# Reshaping a minibinder for a bacterial lipoprotein-sorting protein

Our target is a bacterial outer membrane lipoprotein-sorting protein. Its site spans strands, loops and a little helix, mixing nonpolar side chains with many arginines.

Here is the target: MRDGVLDLPAVVRHFEDLYRSDSSISVAELTVTRPRRTQTMTLKSWTRGRDKSLIVLQEPVRDAGTSFLKVGSNLWNFLPRIRQTIRIPPSMMQASWMGSDFTNDDLVRESSFSEDYSSQLLGRSEEPAGWLVGFAAKPGLIGLWNRIELTLSDDGTIPLRTRYYDRKNRLARTMIWDEVREFDGRRLPVHMTLIPEDEPQHKTEMRYLSIAFDVAVPESTFSLSNLERHR

And here is our starting binder, 86 residues long: EEEDYRVTVKVEDLDDDELRVTVETDDGDRKTIERDKGFDNQYAYFETPDGIIILFYEVDDDGKVTKAWAFPNKDNTLEPVEVEII

The predicted pose of the binder on its target:
Amino acid sequence: MRDGVLDLPAVVRHFEDLYRSDSSISVAELTVTRPRRTQTMTLKSWTRGRDKSLIVLQEPVRDAGTSFLKVGSNLWNFLPRIRQTIRIPPSMMQASWMGSDFTNDDLVRESSFSEDYSSQLLGRSEEPAGWLVGFAAKPGLIGLWNRIELTLSDDGTIPLRTRYYDRKNRLARTMIWDEVREFDGRRLPVHMTLIPEDEPQHKTEMRYLSIAFDVAVPESTFSLSNLERHR
Amino acid sequence: EEEDYRVTVKVEDLDDDELRVTVETDDGDRKTIERDKGFDNQYAYFETPDGIIILFYEVDDDGKVTKAWAFPNKDNTLEPVEVEII
């Protein structure tokens, strides 16, 4: 590893698991910037395993209780003002999530880079300085990205930048990670900025305020009845 | 067996913080809602005799609706119906 040979499989697994545990609770701010306005929302999230998550809007209070439930590949959206739950269909997976530069597909997609992509060390990156790792979509993969480029810190443990290339191999969006902090012995970025390349004046920032790994989260947290009880 | 339910959506920029969203259905029902552009402006809802129609939409920087999805009224578990944006 240290002799100029990066342990690519280990590095990829570390990246896939960086924000993941058997179950977790987190609080984050989501800030959506457009040319004429900036909107900040506070979100609380619960996860269990690889296939279950619940996200509940906390702030602004006017919209508190708006929530999203992922179970496997299904995504549900609870709208508290009208007390309605909508299953987000496949035709809406590319739709903007909460008006942000994230999509509903981003919420549903598993972190399974090694299953869906062939990884390759591409060499050194100069700006930001670090290791450049390429992910090429395996033949037959149905998805948005033909390839993804990840820049890692020199020790291979911290993501610095991800570039996403669409099926026509055009750069579609860039994510930048920074502000590394330690939670429960894990070093990870707590600030992420997503920039759509075709709208460079747009951005979405996520900032973790807290992350609790390996905390108990009851299975009942991830039910439609629980989804509709949040306010 | 499910009836196609077409809506026409018009979005007008009223001032810095408001949009006017007009929904007209195939049977001629017309409803207009004024909405803030603000923090949660991802959907509109319209009451009909048969229930609530939910409309999700996206706007560009000029306030023009570029994409929309309408969910049928009572049983909002169905796939969205086709939306025409004008």

Everything we will see, structures and outcomes alike, is computed rather than measured.

## Trial 1: Arg35→Lys/Asp61→Asn

Mutations always name binder residues. Arg35 sits near the target's like-charged Arg81, while Asp61 touches target Pro35 and His202, close to Glu199. The variant ranks about level with the start. Lys35 makes no lasting contact and Asn61 gains a hydrogen bond to Glu199, so these like-charge pairings apparently cost little.

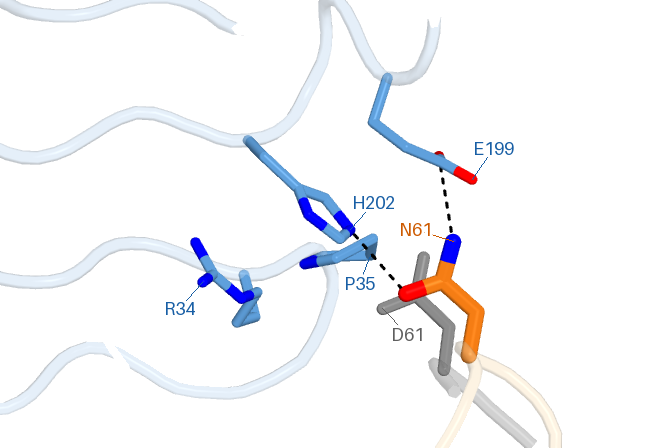
Binder Asp61→Asn beside target Pro35, Glu199 and His202, with the old side chain gray, the new one orange and target residues blue. Throughout, dashed lines are the polar contacts of just the one model drawn; only those that persist from model to model count as bonds in the text.

## Trial 2: Phe39→Leu/Phe71→Ile

Loop residue Phe39 rests against target Gln39 and Pro60, and strand residue Phe71 covers target Ile86, Pro89 and Met92. The ranking hardly moves. Leu39 meets target Arg37 and Gln39, while Ile71 keeps only Met92. Neither ring seems essential.

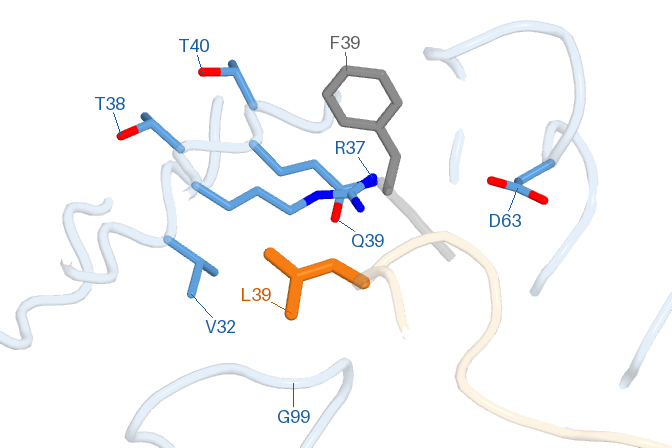
Binder Phe39→Leu near target Arg37 and Gln39.

## Trial 3: Lys37→Gln/Ile54→Arg

Lys37 has no regular partner, while Ile54, on a strand, nestles among target Leu79, Ile82, Gln84 and Ile86. This design ranks far worse, and its placement is too uncertain to read contacts from. Burying a charge in that largely nonpolar patch is the likely problem, though Gln37 may contribute.

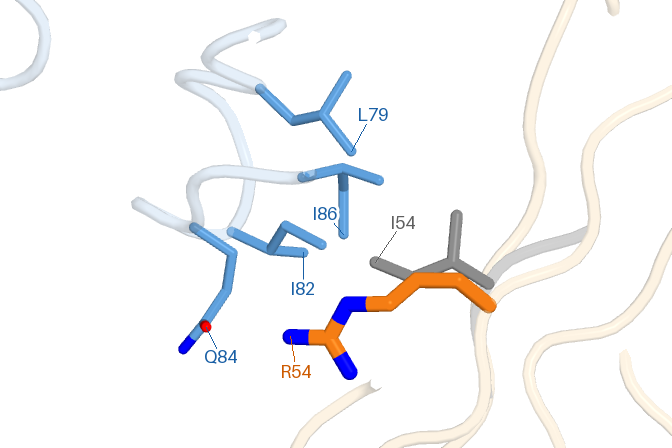
Binder Ile54→Arg with target Leu79, Ile82, Gln84 and Ile86.

## Trial 4: Asp16→Asn/Glu58→Arg

Asp16 grazes target Arg36, and Glu58 hydrogen-bonds to the backbone of target Ser96. We get a comparable predicted binder. Asn16 loses touch, while Arg58 bonds to both the backbone and side chain of Ser96. This uncharged partner seems to accept either charge.

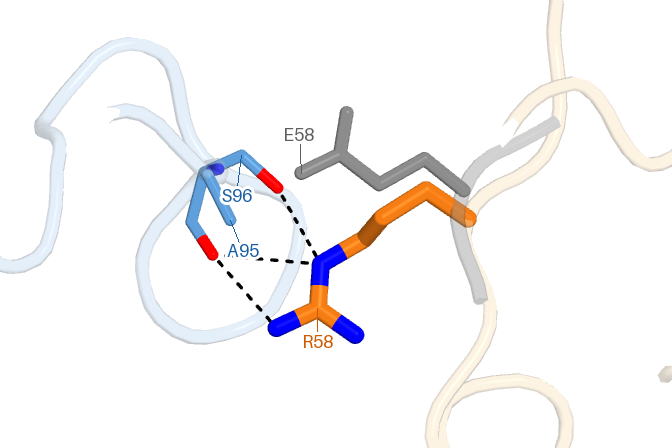
Binder Glu58→Arg beside target Ala95 and Ser96.

## Trial 5: Asp16→His/Ile54→Leu

We change Asp16 at the rim again, along with Ile54 in the patch around target Leu79 and Ile86. Expected affinity is essentially unchanged. His16 finds no stable partner, and Leu54 retains only Leu79. Staying nonpolar may matter more at 54 than exact shape.

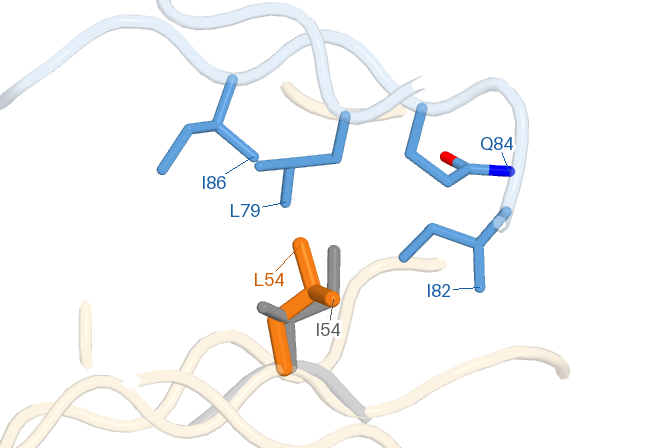
Binder Ile54→Leu with target Leu79, Ile82, Gln84 and Ile86.

## Trial 6: Phe39→Leu/Phe56→Met

Phe39 lies against target Gln39 and Pro60, and strand residue Phe56 against target Ile86 and Met92. The pair ranks much like the start. Here Leu39 makes no persistent contact, while Met56 holds on to Ile86, suggesting that a flexible nonpolar chain can stand in for that ring.

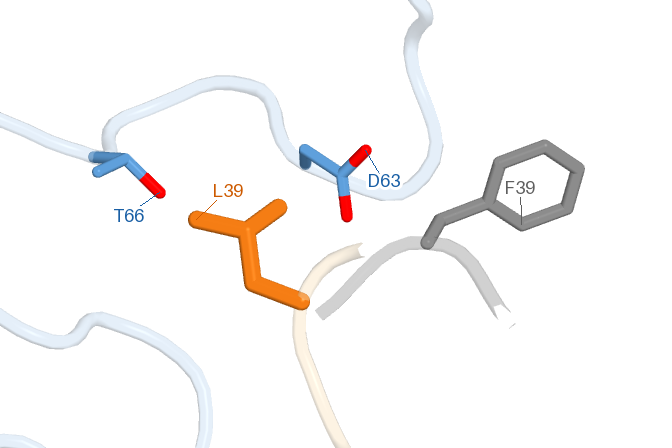
Binder Phe39→Leu near target Asp63 and Thr66, with the old binder laid onto the new pose.

## Trial 7: Asp40→Ile/Leu78→Phe

Both residues are in loops: Asp40 sits near the target's negative Asp63, and Leu78 has no consistent contact. The result is a better predicted binder, and we carry both mutations forward.

Ile40 settles against target Gln39, Met41 and Pro60, while Phe78 reaches target Gln84 and Ile86. Binder Asn41 also gains a hydrogen bond to target Thr66. Relieving repulsion and covering nonpolar surface probably help, but we cannot divide the credit.

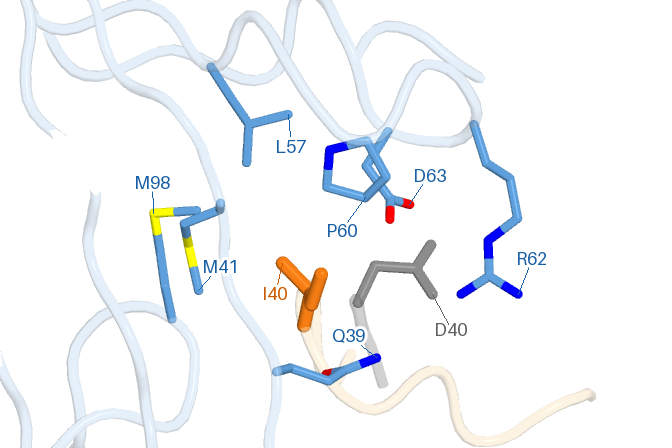
Binder Asp40→Ile among target Gln39, Met41, Pro60 and Asp63.

## Trial 8: Asp16→Arg/Phe39→Tyr

Asp16 brushes target Arg36, and Phe39 now lies against target Val32, Arg37 and Gln39. This ranks about even with the best design so far. Arg16 brings like charge near Arg36, and Tyr39 keeps only Arg37. The contacts look less favorable and do not explain the tie.

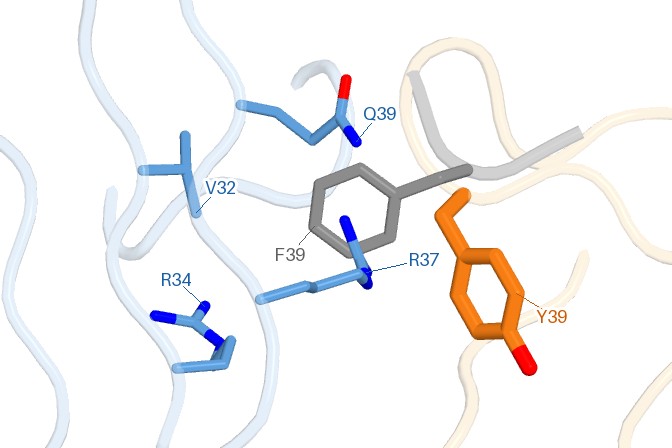
Binder Phe39→Tyr near target Val32, Arg37 and Gln39.

## Trial 9: Phe39→Gln/Asn41→Phe

These mutations replace the ring beside target Val32, Arg37 and Gln39, and the amide bonded to target Thr66. Little changes in the ranking. Gln39 on the binder skims target Arg37 and Arg62, while Phe41 leans on target Asp63 and Thr66. New packing may offset the lost interactions.

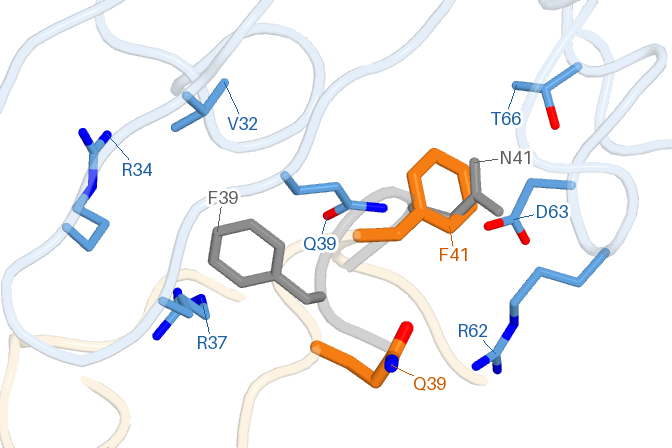
Binder Phe39→Gln/Asn41→Phe with target Arg37, Arg62, Asp63 and Thr66.

## Trial 10: Ile40→Met/Ile52→Arg

Ile40 touches target Gln39, Met41 and Pro60, while strand residue Ile52 only just reaches target Ile82 and Gln84. Predicted binding stays about the same. Met40 keeps Met41 and Pro60 and adds target Asp63. Arg52 hydrogen-bonds to Gln84 and the Ile82 backbone, but binder Asn41 loses its bond. Arginine probably fits here because it lies at the patch's edge.

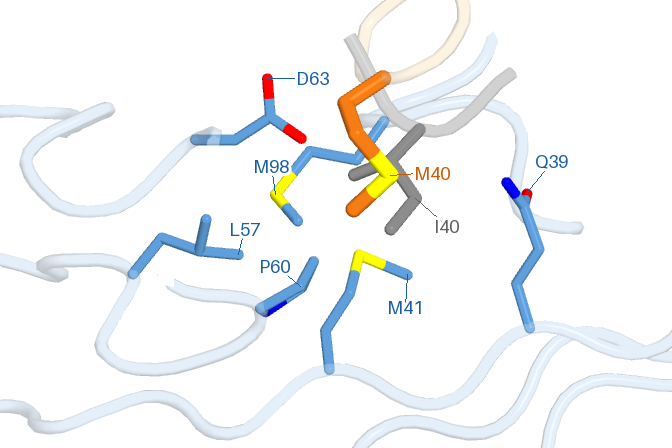
Binder Ile40→Met with target Gln39, Met41, Pro60 and Asp63.

## Trial 11: Phe39→Arg/Asn41→Gln

Again we replace Phe39, beside target Val32, Arg37 and Gln39, and Asn41, bonded to target Thr66. The variant ranks higher and becomes the best design so far.

Arg39 forms a salt bridge with target Asp63 and bonds to the backbone of target Arg62, despite the positive charges of Arg62 and Arg81. The longer Gln41 bonds to target Asn77 and touches Met98. Binder Asp36 and Gly38 also engage target Arg62 and Gln39 respectively, and Ile40 reaches target Leu57. The gain may come from the whole loop seating better.

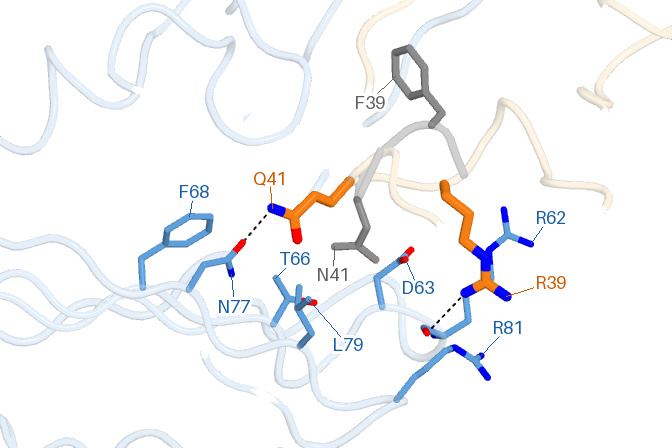
Binder Phe39→Arg/Asn41→Gln with target Arg62, Asp63, Asn77 and Arg81.

## Trial 12: Lys37→Gln/Ile40→His

Lys37 grazes target Arg37, while Ile40 now fills a pocket of target Gln39, Met41, Leu57, Pro60, Asp63 and Met98. The change is expected to reduce affinity.

Gln37 gains a backbone hydrogen bond to Arg37, but His40 loses Leu57, Asp63 and Met98. A polar ring probably suits this pocket less than isoleucine or methionine. Still, Gln37 has now appeared in two setbacks, so we cannot clear it.

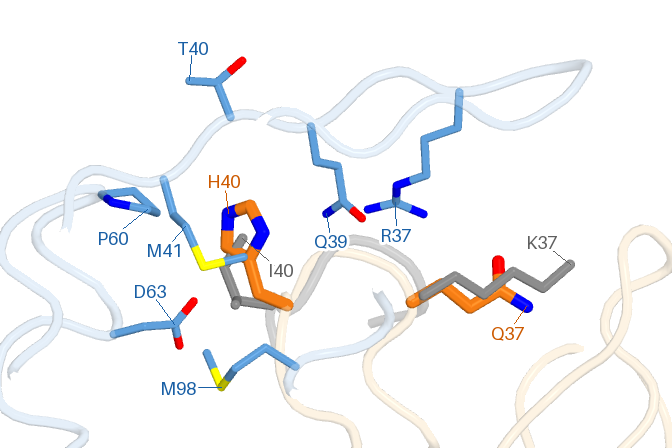
Binder Lys37→Gln/Ile40→His with target Arg37, Gln39, Met41, Pro60 and Met98.

## Trial 13: Arg39→Asp/Tyr45→Glu

Arg39 pairs with target Asp63 close to Arg62 and Arg81, and strand residue Tyr45 rests on target Ile82. This design ranks better, so we keep both mutations.

Asp39 makes a salt bridge with Arg62, although it sits near Asp63. Glu45 makes one with Arg81 while still touching Ile82, and binder Arg35 and Tyr43 now pack against Arg81 too. Together, the acids probably complement this arginine-rich surface better.

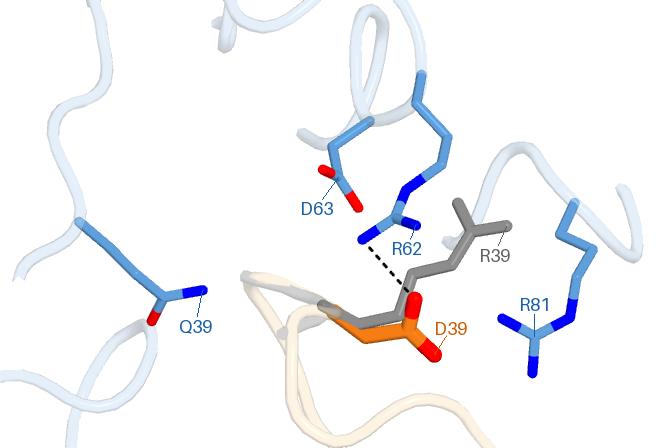
Binder Arg39→Asp near target Arg62, Asp63 and Arg81.

## Trial 14: Glu58→Lys/Gly63→Asp

Glu58 bonds to the backbone of target Ser96, and loop residue Gly63 has no lasting partner. The variant ranks alongside the best design so far. Lys58 only brushes Ser96, while the binder's new Asp63 forms a salt bridge with target Arg36. Loss and gain may cancel, or both may matter little.

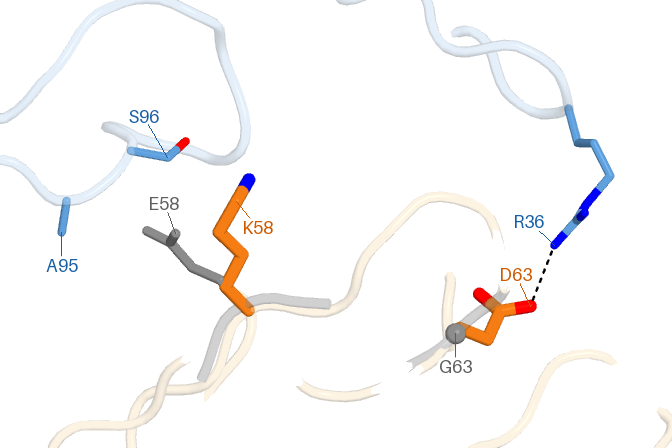
Binder Glu58→Lys/Gly63→Asp with target Arg36, Ala95 and Ser96.

## Trial 15: Asp16→Glu/Phe56→Tyr

Asp16 now makes no regular contact, and Phe56 covers target Leu79, Ile86 and Met92. No clear change in affinity is predicted. Glu16 grazes target Arg37, while Tyr56 trades Leu79 for a hydrogen bond to target Asn77. Keeping Ile86 covered, as methionine also does, may be enough.

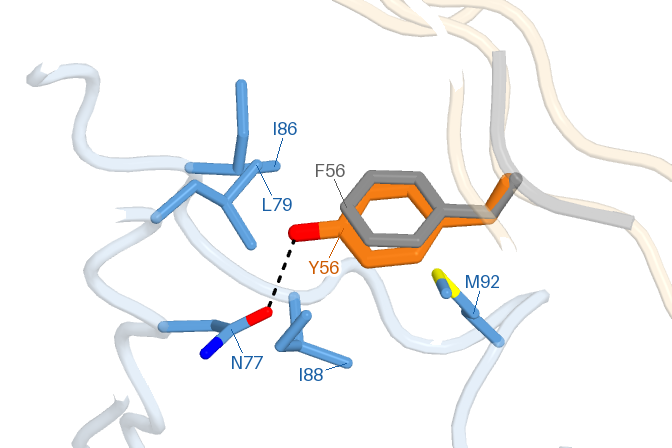
Binder Phe56→Tyr with target Asn77, Leu79, Ile86 and Met92.

## Trial 16: Asp39→His/Tyr43→Asp

Asp39 pairs with target Arg62. Strand residue Tyr43 lies across target Leu79, Arg81 and Ile82, with a backbone hydrogen bond to Arg81. The outcome is a poorer predicted binder.

His39 swaps its salt bridge for a hydrogen bond to target Asp63. Asp43 gains a salt bridge with Arg81 but gives up the ring's packing. Since position 39 has accepted varied side chains, losing Tyr43 is the likelier cause, though neither mutation is tested alone.

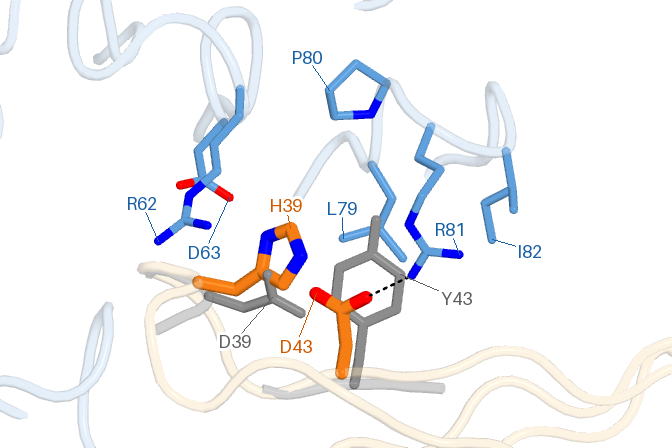
Binder Asp39→His/Tyr43→Asp with target Arg62, Asp63, Leu79, Arg81 and Ile82.

## What this target wants

The best design overall comes from trial 13 and carries Phe39→Asp/Asp40→Ile/Asn41→Gln/Tyr45→Glu/Leu78→Phe. It ranks far better than the start, with a confidently predicted interface.

Here is its sequence: EEEDYRVTVKVEDLDDDELRVTVETDDGDRKTIERDKGDIQQYAEFETPDGIIILFYEVDDDGKVTKAWAFPNKDNTFEPVEVEII

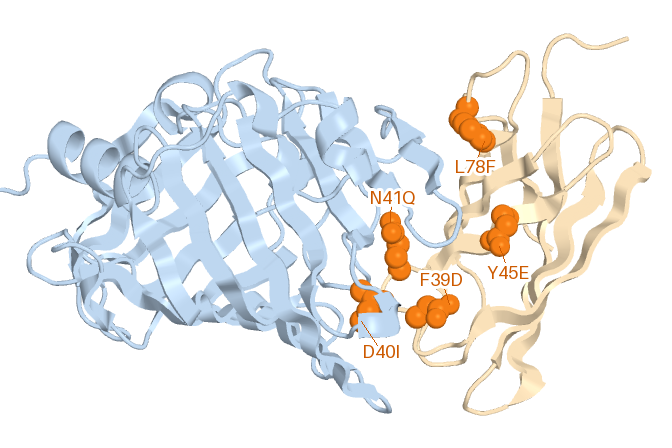
The final complex, with the target pale blue, the binder pale orange and side chains that differ from the start as orange spheres.

The predictions favor a nonpolar center. Binder Tyr43, Ile54, Phe56, Trp69, Phe71 and Phe78 cover the target surface around Leu79, Ile82, Ile86 and Met92, with some freedom of shape at 54, 56 and 71. Binder position 40 favors isoleucine or methionine against target Met41 and Pro60.

Around that center, the predictions favor polar partners: binder Asp36 and Asp39 for target Arg62, Glu45 for target Arg81, and Gln41 for target Asn77. Binder positions 16, 39 and 58 are forgiving, and an added salt bridge does not guarantee a gain.

With the caution that every mutation comes in a pair, the predictions argue against arginine at binder position 54, histidine at 40, aspartate at 43 and possibly glutamine at 37. They favor pairing the target's arginines while keeping its nonpolar surface covered.